# Mutations in a minibinder against a YdhG-like domain-containing protein

The target is a YdhG-like domain-containing protein from the Terrabacteria group.

Target sequence: MPDLPAVHAELRRRLSVHEDAFLVSDNLTDANTAASHKVDEPSPDTYVLLGAPTDRYPDGQLFASVRIGKRYVSYHLMSVYMSPEEPTISPELTRRRQGKSCFNFTRVDDALFDELADLTDRGRDLYEAEGLLRR

Starting binder sequence: SKEKEEIKKKIEEVFKKAKSIKFSEALSELVKLAEKYIEIDGDSEEIKKYLYKNYPGYPQLVDIIVFFIN

Folding the sequences together gives this model.
């Protein structure tokens, strides 16, 4: 049986090491307010790190987020689009990929989560190089 | 089904202007439309497949819509 809360908690914990350089939010900018709802209402199933504001993301350029869904926990890493090459990742992590920037999980897997953390660290370096860190 | 086709037409209209409006504006409209589609179907699988199949030229926008409705 999937334990989605445990997966979400572990991915959120690992991602939280970056809170020194990003703004923490519990919803995606504008996306969570698509119906003009209050943007700062808590969403315990979504954890977001936002970088510096840009024209496309006036509340902050999305860096990464974790969201608990119906079938799996999803991990979104925006920095994947900043490199001209596909990321070097294992076949196992590739099998969890949805589109280019999303990775889906139904169970905790420390090896895959370590690999994601490395990819995320490289993404932070790209954000820093472009002046996109929030702090 | 007629309602689903009307939603797909509205989705197409947003994608036609997506490169000329703010990313957040396009995303907001598309998530609303996807959620209405999901209300009709009862799950998100059909609309996710549709977005990936029909809008490969908008990978960032499609990925974050799908992430939000997963």
């Amino acid at each position: 049986m999937p334990d989605l809360p445990a997966v979400h908690a572990e991915l959120r914990r690992r991602l939280s090491v970056h809170e020194d350089a990003f703004l923490v939010s519990d919803n995606l900018t504008d996306a969570n307010t698509a119906a003009s709802h209050k943007v700062d209402e808590p969403s315990p199933d979504t954890y977001v790190l936002l970088g510096a504001p840009t024209d496309r993301y006036p509340d902050g350029q999305l860096f990464a987020s974790v969201r608990i869904g119906k079938r799996y926990v999803s991990y979104h890493l925006m920095s994947v689009y900043m490199s001209p090459e596909e990321p070097t990742i294992s076949p196992e992590l590739t099998r969890r990929r949805q589109g280019k920037s999303c990775f889906n999980f139904t169970r905790v897997d420390d090896a895959l989560f370590d690999e994601l953390a490395d990819l995320t660290d490289r993404g932070r370096d790209l954000y820093e190089a472009e002046g996109l860190l929030r702090r | 089904s007629k309602e689903k086709e009307e939603i797909k037409k509205k989705i197409e209209e947003v994608f036609k202007k997506a490169k000329s409006i703010k990313f957040s504006e396009a995303l907001s409209e598309l998530v609303k439309l996807a959620e209405k589609y999901i209300e009709i179907d009862g799950d998100s699988e059909e609309i996710k497949k549709y977005l990936y199949k029909n809008y490969p030229g908008y990978p960032q926008l499609v990925d974050i819509i799908v992430f939000f409705i997963n």

All structures and outcomes described here are computed rather than measured.

## Round 1: tyrosine in place of Asp63

Tyrosine in place of Asp63 in the binder is predicted to weaken binding greatly. From helix 4, the aspartate hydrogen-bonds to target Tyr81 and Ser101 and to the backbone of Lys100 and Ser101. A bulky ring probably cannot reproduce this network, and the variant has no reliable pose.

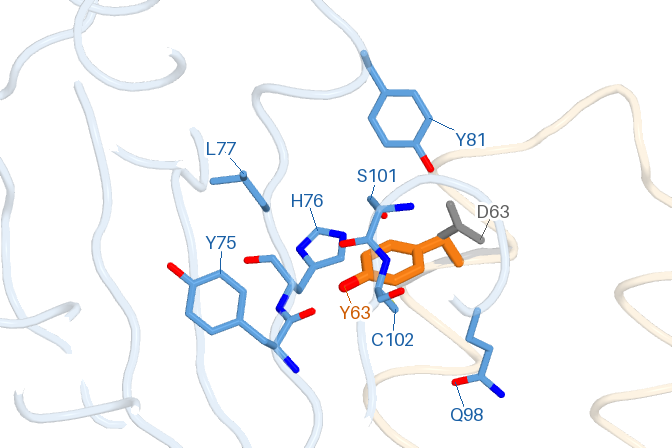
Tyrosine (orange) in place of Asp63 (gray), overlaid on the parent pose near target Tyr81 and Ser101 (blue). Only one of the repeated predictions is pictured each time, with dashes for its possible hydrogen bonds; the text goes by what most predictions agree on, which may be fewer bonds.

## Round 2: glutamine in place of Lys48

For glutamine in place of Lys48, in helix 3, the computed verdict is neutral. Glutamine keeps the hydrogen bond to target Tyr72 and adds one to Gln98. Binder Val66 and Asn70 lose their contacts with that same Gln98, perhaps cancelling the gain. Lys48 stays.

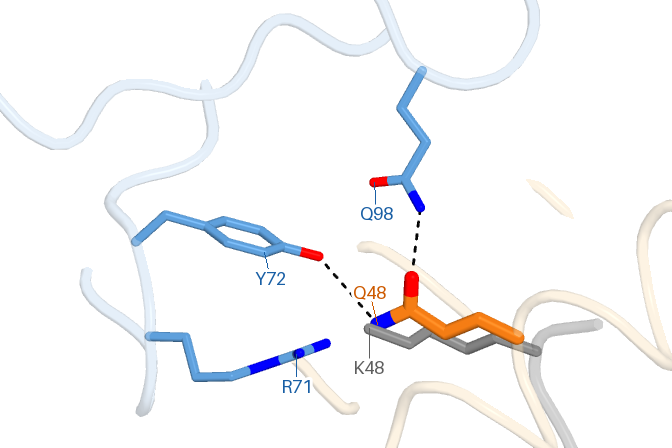
Glutamine in place of Lys48, near target Tyr72 and Gln98.

## Round 3: serine in place of Gly42, lysine in place of Asp63

Taken together, serine in place of Gly42 and lysine in place of Asp63 appear to disfavor predicted binding strongly. No dependable pose emerges. Gly42 lies in a loop without steady target contact, so the likelier cause is charge reversal within the hydrogen-bond network of Asp63.

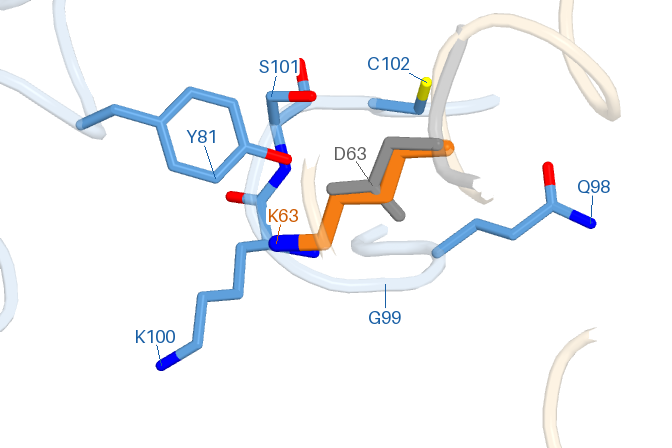
Lysine in place of Asp63, overlaid on the parent pose near target Tyr81, Lys100 and Ser101.

## Round 4: alanine in place of Leu27, glutamate in place of Tyr52

Modelling alanine in place of Leu27 with glutamate in place of Tyr52 suggests much poorer binding. In the parent sequence, Tyr52 rests against target Gln98 and Gly99, while Leu27 has no lasting target contact. The variant cannot be placed reliably. Lost aromatic packing or a loosened binder fold could be responsible.

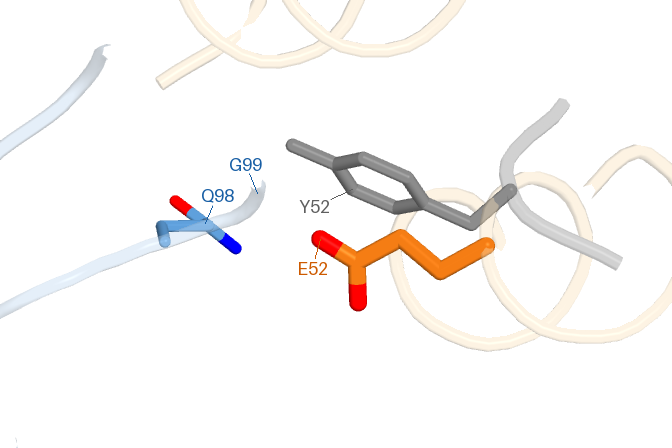
Glutamate in place of Tyr52, near target Gln98 and Gly99.

## Round 5: valine in place of Phe23

Valine in place of Phe23, in binder helix 2, is expected to leave binding about as it is. Phenylalanine touches target Arg56 and Tyr57, whereas valine reaches only Arg56, suggesting that the ring contributes little. Phe23 is retained.

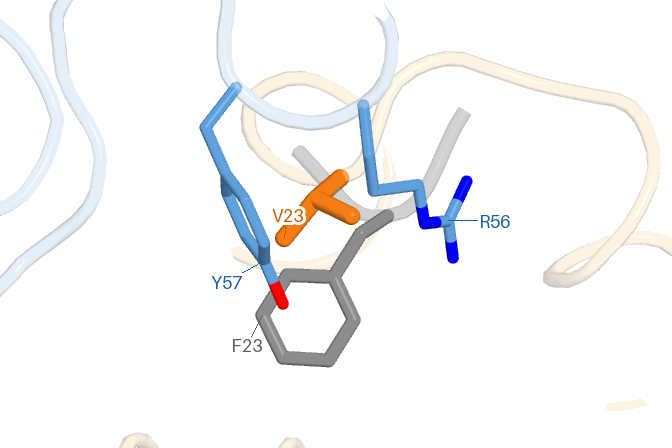
Valine in place of Phe23, near target Arg56 and Tyr57.

## Round 6: histidine in place of Asp63

For histidine in place of Asp63, the predicted verdict is strongly unfavorable. Although histidine can form hydrogen bonds, this variant also lacks a credible pose. The site around target Tyr81 and Ser101 seems to need a compact, negatively charged acceptor.

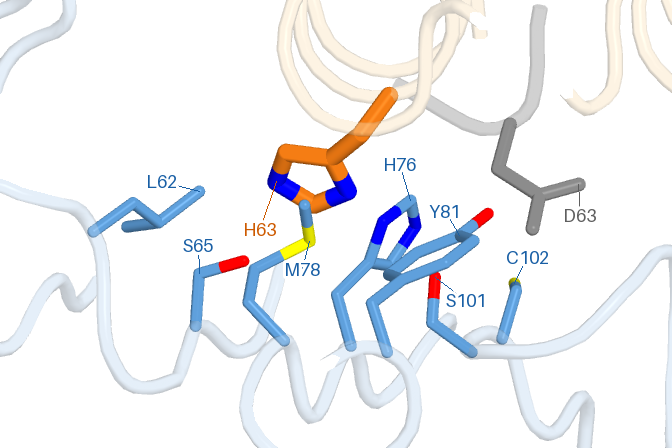
Histidine in place of Asp63, near target His76, Tyr81 and Ser101.

## Round 7: arginine in place of Glu35

On its own, arginine in place of Glu35 appears to favor predicted binding strongly. The helix 2 glutamate has no steady target partner, whereas arginine forms a salt bridge with target Asp40. That attraction apparently outweighs repulsion from nearby target Arg67. This variant becomes the parent sequence.

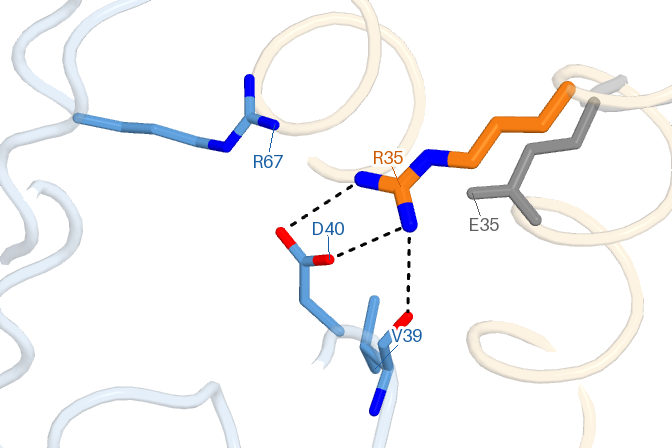
Arginine in place of Glu35, near target Val39, Asp40 and Arg67.

## Round 8: glutamate in place of Lys19 and Arg35

Modelling glutamate in place of both Lys19 and Arg35 suggests much poorer binding. Position 19, in helix 1, has no persistent target contact either way. Glu35 loses the bridge to target Asp40 and only grazes His37, which probably explains the decline despite a new contact between binder Glu45 and target Arg71.

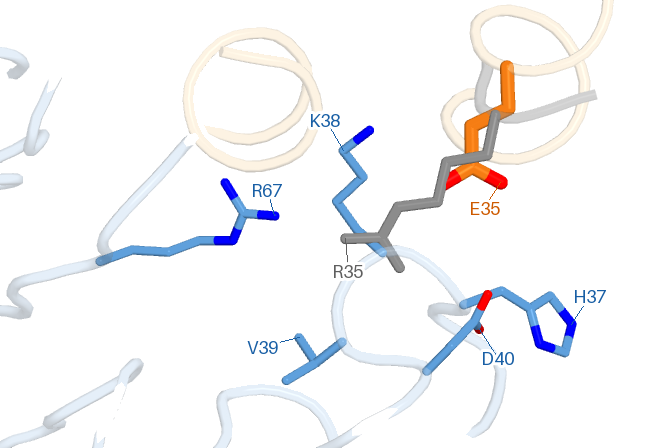
Glutamate in place of Arg35, near target His37, Asp40 and Arg67.

## Round 9: tyrosine in place of Phe67, leucine in place of Phe68

Tyrosine in place of Phe67 and leucine in place of Phe68, in binder helix 4, are predicted to weaken binding. Tyrosine adds hydrogen bonds to target Ser65 and the Val66 backbone, while leucine gives up packing against target Val39 and Arg67. Burying a hydroxyl may cost more than its bonds repay, but neither mutation is isolated.

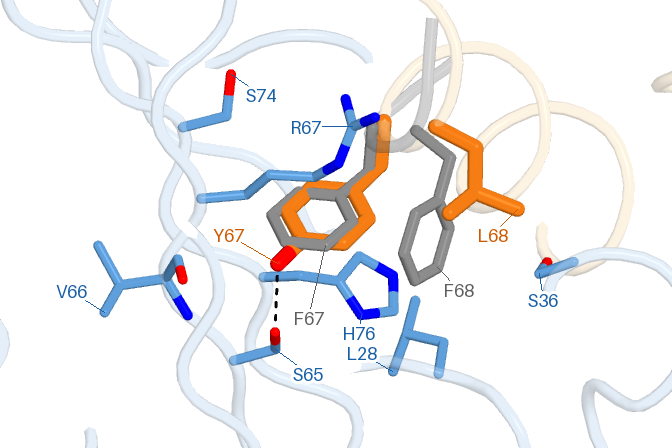
Tyrosine in place of Phe67 and leucine in place of Phe68, near target Leu28, Ser65 and Arg67.

## Round 10: tryptophan in place of Phe67

For tryptophan in place of Phe67, the computed verdict is strongly unfavorable. Both rings lie against target strand residues Ser65, Val66, Arg67, Ser74 and His76. Tryptophan also reaches target Cys102 and hydrogen-bonds to the Ser74 backbone. These contacts do not explain the loss, though crowding is possible.

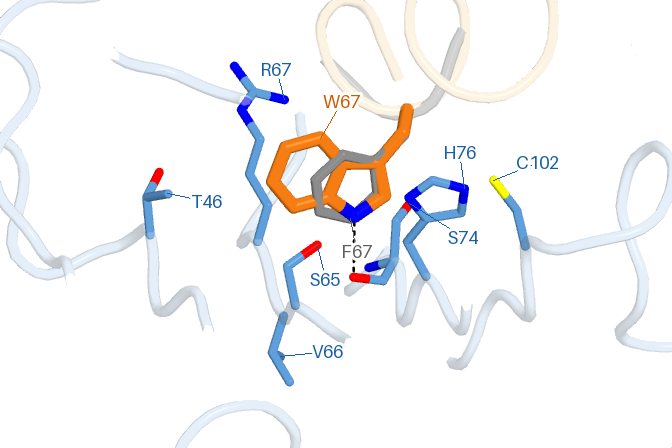
Tryptophan in place of Phe67, near target Ser74, His76 and Cys102.

## Round 11: histidine in place of Arg35, tyrosine in place of Phe67

Together, histidine in place of Arg35 and tyrosine in place of Phe67 appear to disfavor predicted binding sharply. The variant finds no convincing pose. Histidine, shorter and mostly neutral, is unlikely to sustain the bridge to target Asp40, and the tyrosine may add its own penalty.

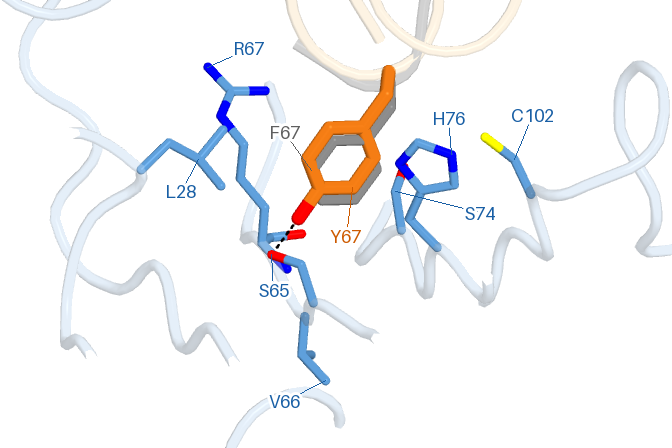
Tyrosine in place of Phe67, near target Ser65, Arg67 and His76.

## Round 12: isoleucine in place of Gln60, leucine in place of Phe68

Modelling isoleucine in place of Gln60 with leucine in place of Phe68 suggests better binding. Like glutamine, isoleucine meets target Met78 and Tyr81 from helix 4, but its nonpolar surface plausibly suits them better. Leu68 packs less widely than phenylalanine, yet still touches target Leu28 and keeps a backbone hydrogen bond to Arg67. Neither mutation is tested alone, and both enter the parent sequence.

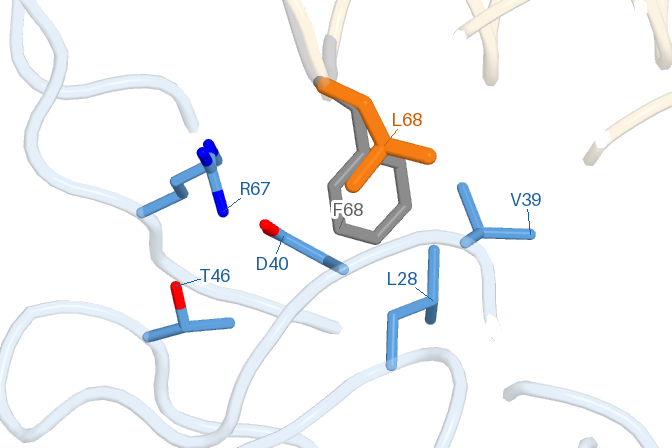
Leucine in place of Phe68, near target Leu28, Val39 and Arg67.

## Round 13: glutamine in place of Glu25, leucine in place of Ile60

Glutamine in place of Glu25 and leucine in place of Ile60 in the binder are expected to weaken binding greatly. Position 25, in helix 2, loses contact with target His37, while Leu60 still meets target Met78 and Tyr81. Binder Asn70 trades hydrogen bonds with target Gln98 and Asn104 for one to the Tyr72 backbone. Either mutation could be responsible.

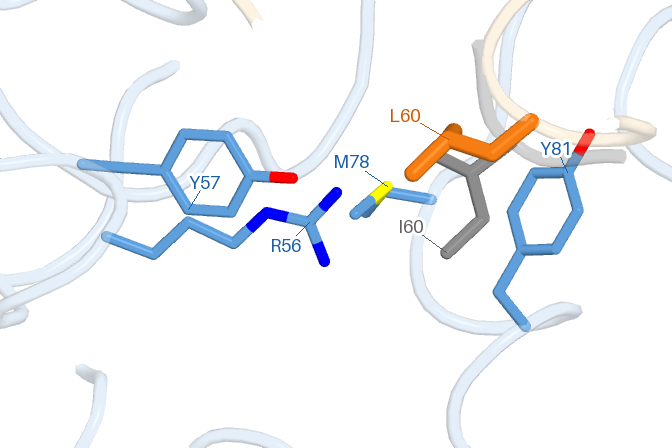
Leucine in place of Ile60, near target Met78 and Tyr81.

## Round 14: glutamine in place of Glu25, leucine in place of Val66

For glutamine in place of Glu25 with leucine in place of binder Val66, the predicted verdict is strongly unfavorable. Contact with target His37 disappears again, and leucine only brushes target Gln98, against which valine packs. Two large losses now share Gln25, which implicates it without isolating it.

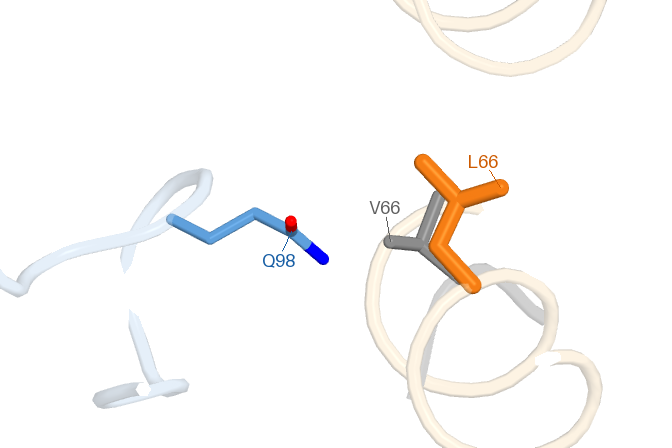
Leucine in place of binder Val66, near target Gln98.

## Round 15: tryptophan in place of Ile60

Taken alone, tryptophan in place of Ile60 appears to disfavor modelled binding strongly. It retains contact with target Met78 and Tyr81 and adds Tyr57, so lost contacts are no explanation. The site may prefer a compact side chain.

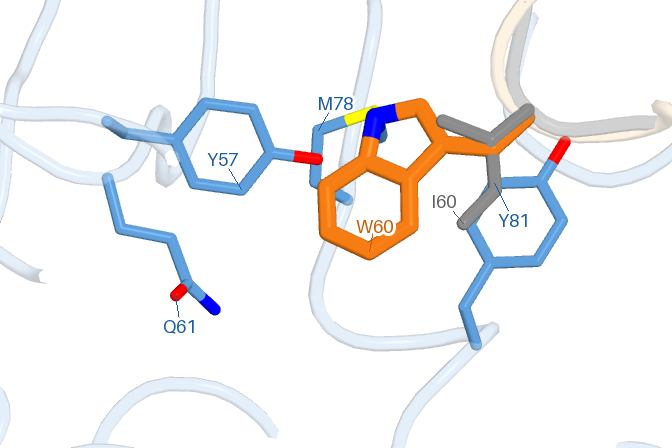
Tryptophan in place of Ile60, near target Tyr57, Met78 and Tyr81.

## Round 16: phenylalanine in place of Leu27, leucine in place of Ile64

Modelling phenylalanine in place of Leu27 with leucine in place of Ile64 suggests better binding. The positions keep their respective target partners, Val39 and His76. Binder Ser24, Ser28 and Leu68 gain contacts with target Thr33, His37 and Asp40, respectively, while binder Glu45 loses a salt bridge to target Arg71. Helices 2 and 4 may settle more snugly, though the mutations' contributions cannot be separated. Both are kept.

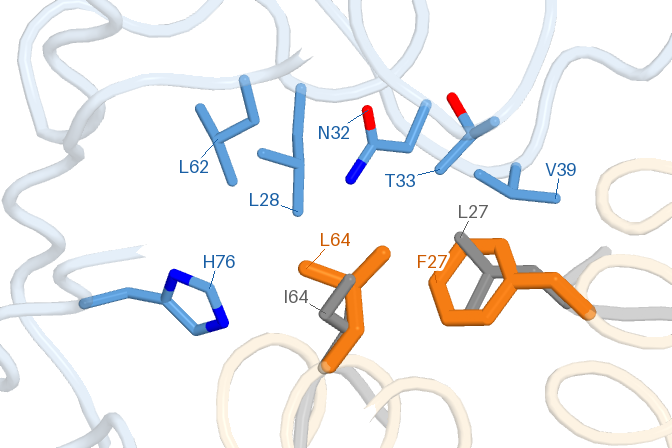
Phenylalanine in place of Leu27 and leucine in place of Ile64, near target Thr33, Val39 and His76.

## The resulting design and the target's preferences

The best design carries Phe27, Arg35, Ile60, Leu64 and Leu68, and is predicted to bind far better than the starting binder.

Final sequence: SKEKEEIKKKIEEVFKKAKSIKFSEAFSELVKLARKYIEIDGDSEEIKKYLYKNYPGYPILVDLIVFLIN

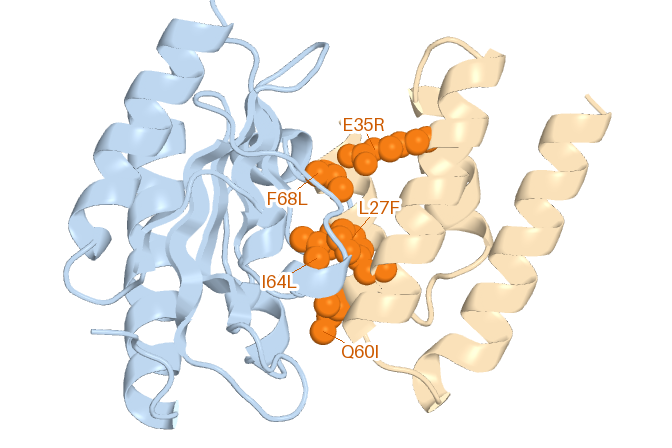
The final complex, with the target pale blue, the binder pale orange and mutated side chains as orange spheres.

The predictions favor an interface centered on binder helix 4. Asp63 supplies a small carboxylate to target Tyr81, Ser101 and the neighboring backbone, while binder Phe67 lays a plain aromatic ring on the target's strands. Aliphatic Ile60, Leu64, Val66 and Leu68 surround these anchors.

On binder helix 2, the predictions favor arginine at 35, although in the final model it hydrogen-bonds to the target's Val39 backbone instead of bridging to Asp40. They also support Phe27, tested only alongside Leu64, and, less certainly, keeping Glu25 and helix 3's Tyr52. Binder positions 23 and 48 tolerate valine and glutamine, respectively.

The predictions argue against replacing Asp63, an acidic residue at 35, and tryptophan at 60 or 67, where added contacts accompany poorer computed binding.